User: What surface does this minibinder cover on its target, phage tail assembly chaperone G from Turicibacter?

Target: MELILNNTTYQSKRIVGSVYDSYCEKMDYITKTQEEEKRGWNKDDMAIMREFLVEYYNNQFTATDLYEQLSIDELIVQFMGVQVEIEKNINSRLEVLAKK

Starting binder: SKKEKFKRKIKQLIKALEKYMGNSMVYKYLERHAKRLLESEEDDEEFIAELQLFVKILIGLLNKFDPDAAEEIANQ

The two are predicted to dock like this:
Amino acid sequence: MELILNNTTYQSKRIVGSVYDSYCEKMDYITKTQEEEKRGWNKDDMAIMREFLVEYYNNQFTATDLYEQLSIDELIVQFMGVQVEIEKNINSRLEVLAKK
Amino acid sequence: SKKEKFKRKIKQLIKALEKYMGNSMVYKYLERHAKRLLESEEDDEEFIAELQLFVKILIGLLNKFDPDAAEEIANQ
């Protein structure tokens, strides 16, 4: 997965089990707290997304860099884009298994 | 109206995303969020901004799977 900040392109980690577990935990927490509080996205949700993305990109930039350089829609698209990468990986593996 | 235009785009975008990620945890979240927005009778500027934000997010996600469809809906 790629992210461009200030004309620099960064590459993310591979989605291994520890990355997948961290993503699911954070997505579940955001979802659950939004439901319990009957609200949309807030600053606490954004901070969680930034924290995950910093780790996902191997600390090549900071949460402050994301806060200053990404709009809210770009941040959310990046965070939910991790699910897109997961779906692409699953579909590729299912196609290999189905060819047996 | 702006409100109704954004709601139409949300319906189209959710339908378009289903074939790419319809079984995912994120899609289920997006579908519930869309249903809440589409069923709301709110009409203030803050609500319209919320609709616009959600349209931008959905376009950004669809663009990762199907850029031509994303561009087509964005330009409507």

Model: It covers two helical stretches of the target, Y23 to E35 and I72 to E87, and a loop carrying W41. The binder's second helix lies mainly against the first stretch and its third helix against the other, with both reaching W41 and M80. All structures and outcomes here come from computational prediction, not measurement.

User: What does the binder mutation I57V do?

Model: Computed binding goes up. In the third helix, valine keeps isoleucine's contacts with target W41, D73, I76 and V77, and binder L53 now reaches W41 too. Losing a methyl group may let the helix settle more snugly. This variant becomes the working design.

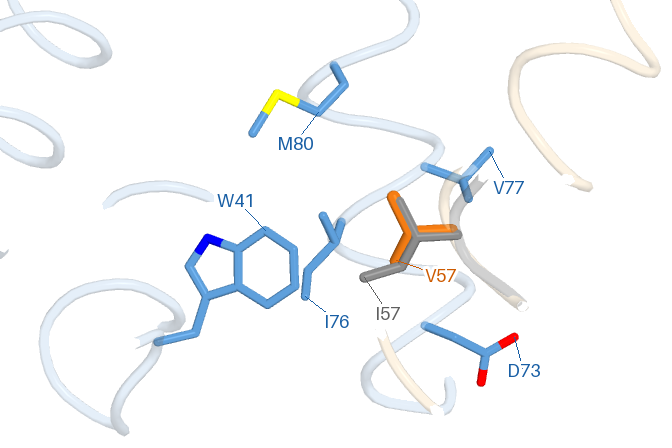
I57V is shown near target W41, I76 and V77, with the old side chain gray, the new one orange and target residues blue. These views use one predicted model apiece and draw its polar contacts as dashes; the discussion ignores those that don't recur across predictions.

User: What about Y29K+L53W+G60L?

Model: Computed binding goes down sharply, and no reliable complex is predicted. Binder Y29, in the second helix, had lain against target M27, T31, Q34, W41 and M80. A charge in that largely nonpolar spot could be costly, as could the added bulk at 53 and 60, but these effects can't be separated.

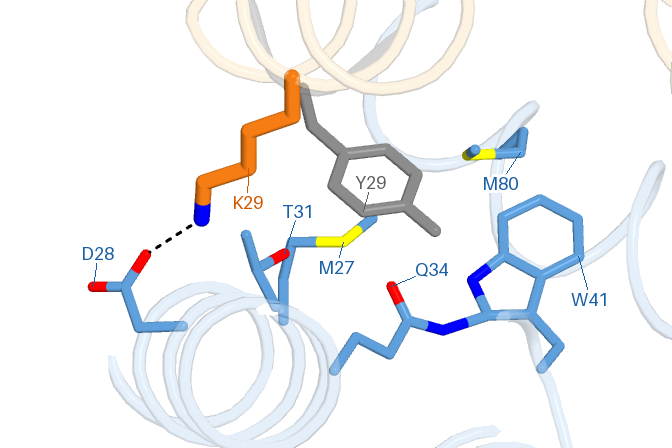
Y29K is shown with target M27, T31, Q34, W41 and M80.

User: And E50A+G60E?

Model: The pair sends computed binding down. In the third helix, alanine gives up glutamate's faint contact with target G40, while E60 presses against target V77, which glycine only grazed. A carboxylate may be a poor neighbor for valine, though neither mutation is tested alone.

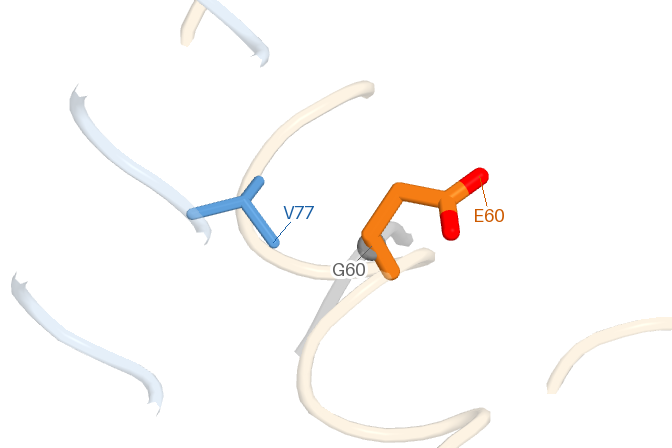
G60E is shown beside target V77.

User: How does M25R fare?

Model: Computed binding holds about level. At the start of the second helix, methionine's packing against target Y23, C24 and M27 gives way to a salt bridge with target D28. The trade seems roughly even, and M25 stays.

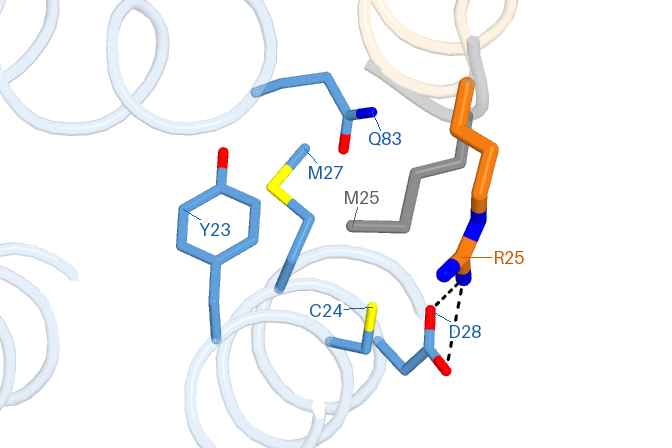
M25R is shown with target Y23, C24, M27 and D28.

User: What happens with S24T+F65Y?

Model: Computed binding goes up, and both mutations join the working design. In the loop before the second helix, threonine keeps serine's contact with target Q83 and adds E87. At position 65 in the third helix, tyrosine stays on target V84 but loses phenylalanine's contact with E87. Either mutation could be responsible.

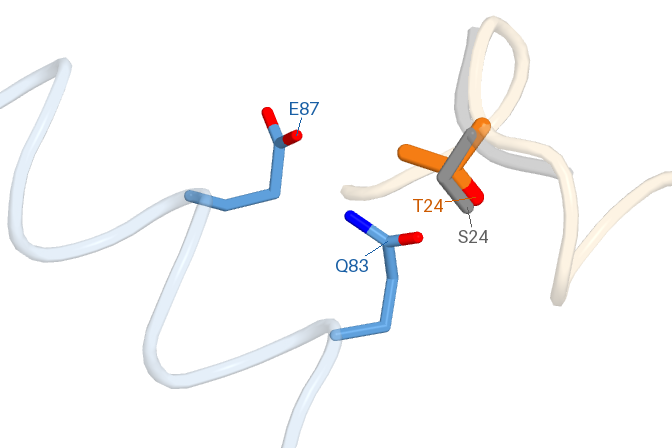
S24T is shown beside target Q83 and E87.

User: And H33V?

Model: There is little change in computed binding. Histidine in the second helix rested on target W41, whereas valine makes no lasting contact, and binder Y29 loses its packing on W41 too. Those contacts appear dispensable here, but H33 is retained.

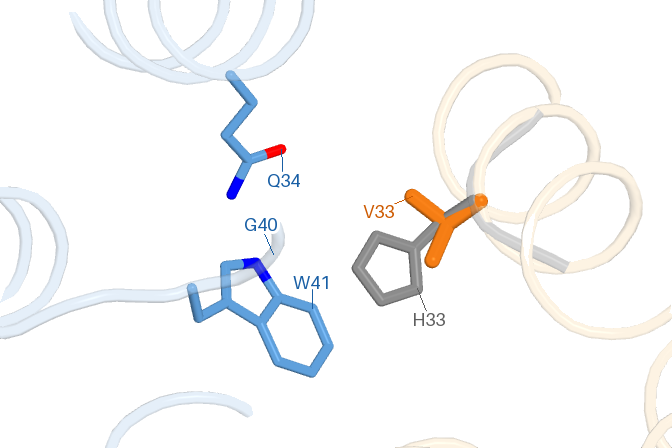
H33V is shown near target Q34, G40 and W41.

User: What does M25S+L53V+Y65F do?

Model: Computed binding goes down. Binder S25 hydrogen-bonds to target E87 instead of packing on Y23, C24 and M27, and F65 moves from target V84 to K88. Binder V53 only brushes the target's I72, D73 and I76, where leucine sat firmly. The new polar contacts may not repay the lost packing.

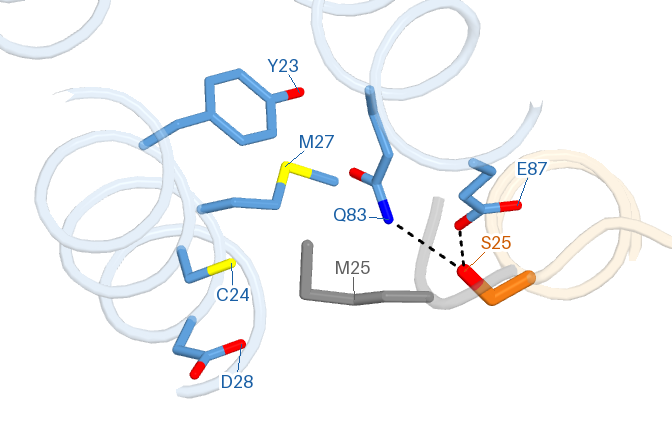
M25S is shown with target Y23, C24, M27 and E87.

User: How about E50Q+L53A?

Model: That brings computed binding a long way down. Binder Q50 has no stable target contact, and A53 merely grazes target D73, leaving W41, I72 and I76. Since E50 hardly touched the target, losing the leucine is the likelier cause.

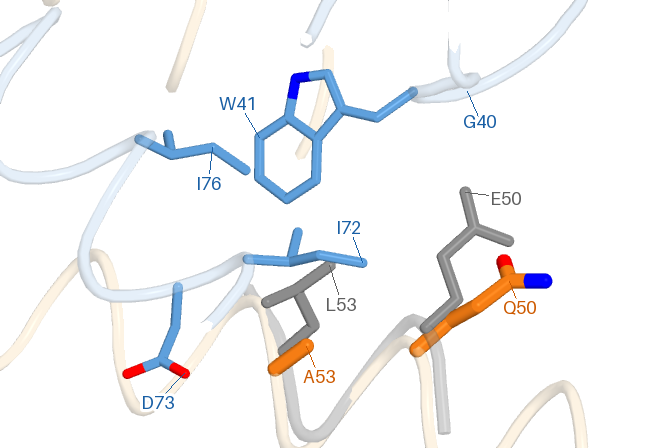
L53A and E50Q are shown near target G40, W41, I72, D73 and I76.

User: And Y29M+L53W+Y65I?

Model: Computed binding goes down with these. Binder M29 keeps much of tyrosine's packing but cannot make its hydrogen bonds to target Q34 and W41. Binder W53 loses target I72, I65 stays on target V84, and binder M25 comes away from target Y23 and C24. No single mutation can be blamed.

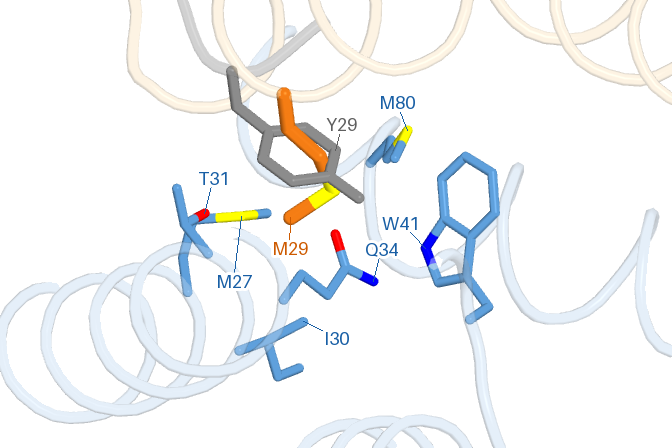
Y29M is shown with target M27, I30, T31, W41 and M80.

User: What does L53Y do alone?

Model: Computed binding goes down steeply. Tyrosine only skims target D73, losing leucine's hold on W41, I72 and I76, and binder H33 also leaves W41. With both smaller and larger replacements appearing in poorer variants, the site seems to suit leucine's particular shape.

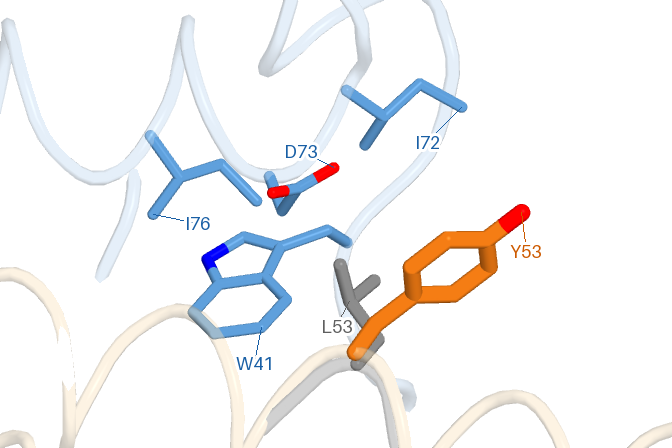
L53Y is shown near target W41, I72, D73 and I76.

User: What about R36K?

Model: It leaves computed binding much the same. In the second helix, arginine lightly touched target R39 and G40, and lysine lightly touches target E35. Both keep a positive charge at the interface's edge, where little seems at stake. R36 stays.

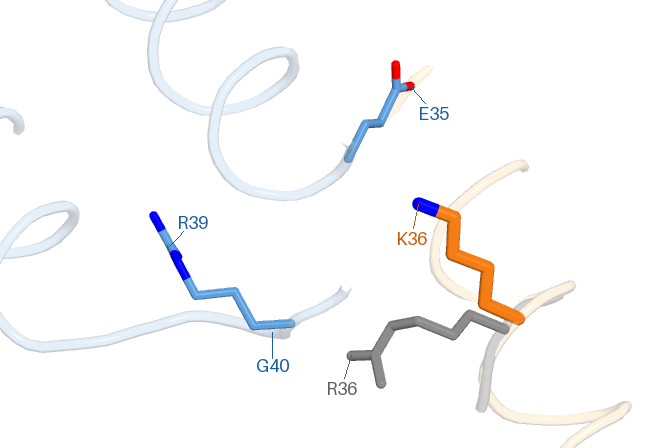
R36K is shown near target E35, R39 and G40.

User: And Y29F?

Model: Computed binding is essentially unchanged. Phenylalanine covers the same target residues, M27, T31, Q34, W41 and M80, without the hydrogen bonds to Q34 and W41. Tyrosine's hydroxyl therefore seems to add little, though the working design keeps it.

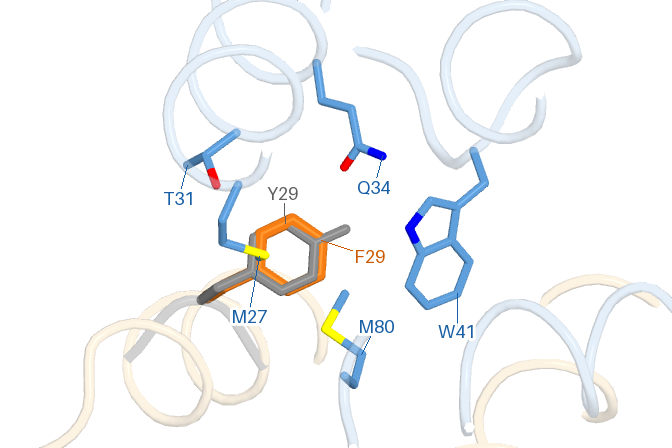
Y29F is shown with target M27, T31, Q34, W41 and M80.

User: How does V26L+V57K fare?

Model: Down goes computed binding, by a wide margin, with no dependable docking position. Binder V26, in the second helix, had nestled against target Y23, M80 and Q83. Leucine may crowd that spot, and K57 would put a charge among target W41, I76 and V77.

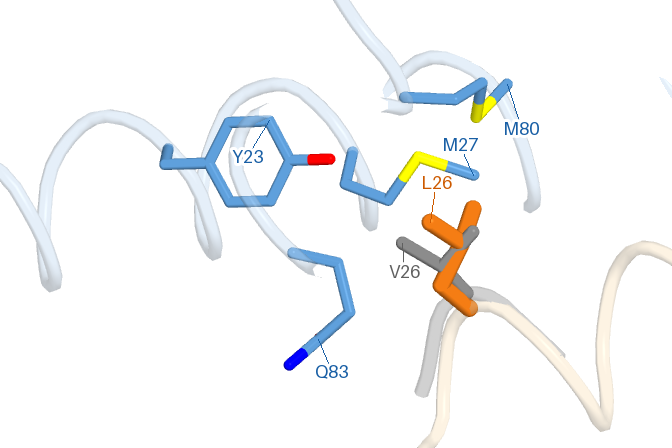
V26L, overlaid on the earlier design's pose, is shown with target Y23, M27, M80 and Q83.

User: What happens with R32F+L61K+K64R?

Model: Computed binding goes far down, and the binder's placement becomes uncertain. Phenylalanine cannot make binder R32's salt bridge with target E35. In the third helix, K61 puts a charge where leucine met target M80, and R64 replaces the lysine lying on target G81 and V84. The first two look more disruptive, but that is an inference.

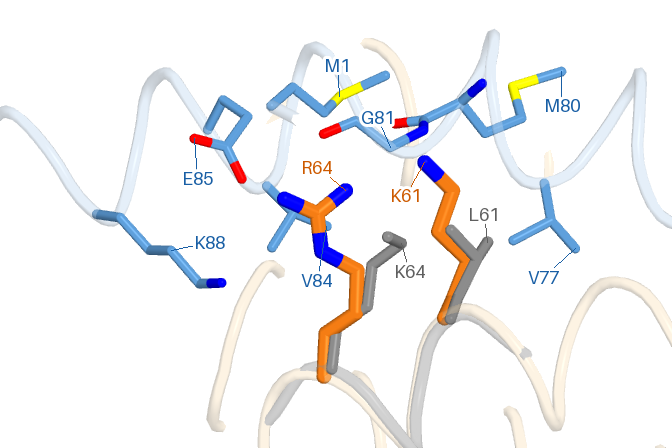
K64R and L61K, overlaid on the earlier design's pose, are shown with target M80, G81 and V84.

User: And V26I+V57F?

Model: Computed binding goes down heavily, with no trustworthy arrangement predicted. Both binder valines grow, one facing target Y23 and M80, the other W41, I76 and V77. The replacements are still hydrophobic, so crowding is a plausible cause, consistent with valine outdoing isoleucine at 57.

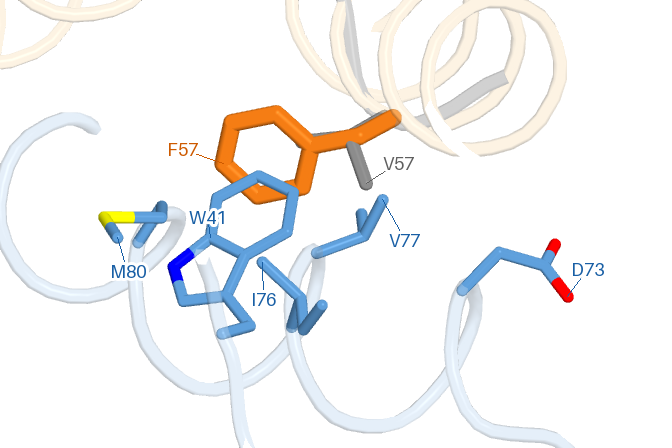
V57F, overlaid on the earlier design's pose, is shown with target W41, D73, I76 and V77.

User: What about V26Y+H33V+K56N?

Model: The combination takes computed binding down substantially. Binder Y26 touches target M27 and hydrogen-bonds to Q83, but loses Y23 and M80. Binder V33 leaves target W41, while N56 still touches target D73 without lysine's complementary charge. H33V alone was neutral, so suspicion falls on the other two.

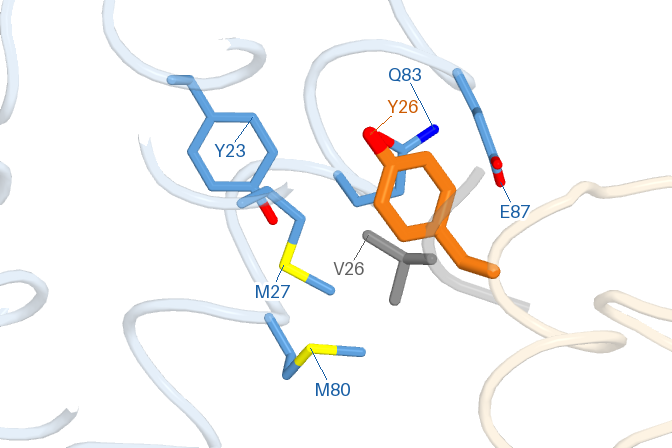
V26Y is shown with target Y23, M27, M80 and Q83.

User: And T24S+Y29N+H33Q?

Model: Computed binding goes up, so all three are carried forward. Binder S24 keeps target Q83 but loses E87, and Q33 takes histidine's place against target W41. Binder N29 stays on target M27 and M80, leaves W41, and hydrogen-bonds to T31 and Q34. Binder V26 gains target M27, and binder L30 gains W41 and M80. The smaller asparagine may let the helix sit closer, though its own contribution isn't isolated.

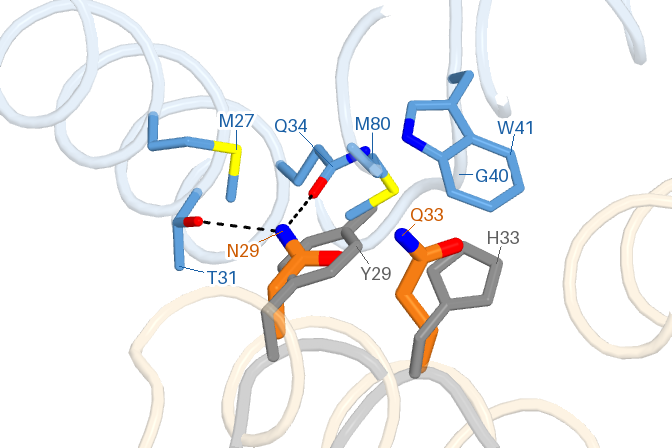
Y29N and H33Q are shown with target M27, T31, Q34, W41 and M80.

User: Which design comes out best overall?

Model: That one, which differs from the start by Y29N+H33Q+I57V+F65Y. Its computed binding is far above the starting design's, and its interface is confidently predicted.

Final binder: SKKEKFKRKIKQLIKALEKYMGNSMVYKNLERQAKRLLESEEDDEEFIAELQLFVKVLIGLLNKYDPDAAEEIANQ

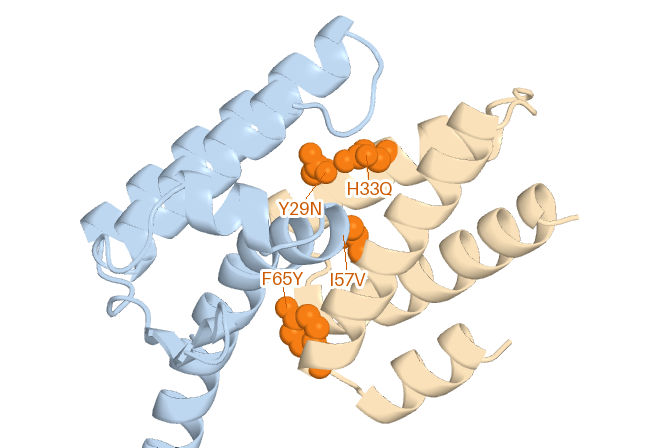
The whole final complex is shown, with the target pale blue, the binder pale orange and side chains that differ from the start as orange spheres.

User: So what does this target want from a binder?

Model: The predictions favor compact hydrophobic side chains against the target's W41, I72, I76, V77 and M80. The clearest cases are leucine at binder position 53 and valine at 57. V26, L30 and L61 complete that core around M80, although none is varied alone.

Binder position 29 needn't be aromatic: asparagine, bonding to target T31 and Q34, does well alongside S24 and Q33. At the rim, the best design pairs R32 with target E35 and lays Y65 on V84, with a hydrogen bond to E87. Binder positions 25, 33 and 36 each tolerate a substitution.

The predictions argue against aromatic or shortened side chains at 53. On the weaker evidence of combined mutations, they also discourage extra bulk at 26, 57 or 60 and charges at 29, 57, 60 or 61.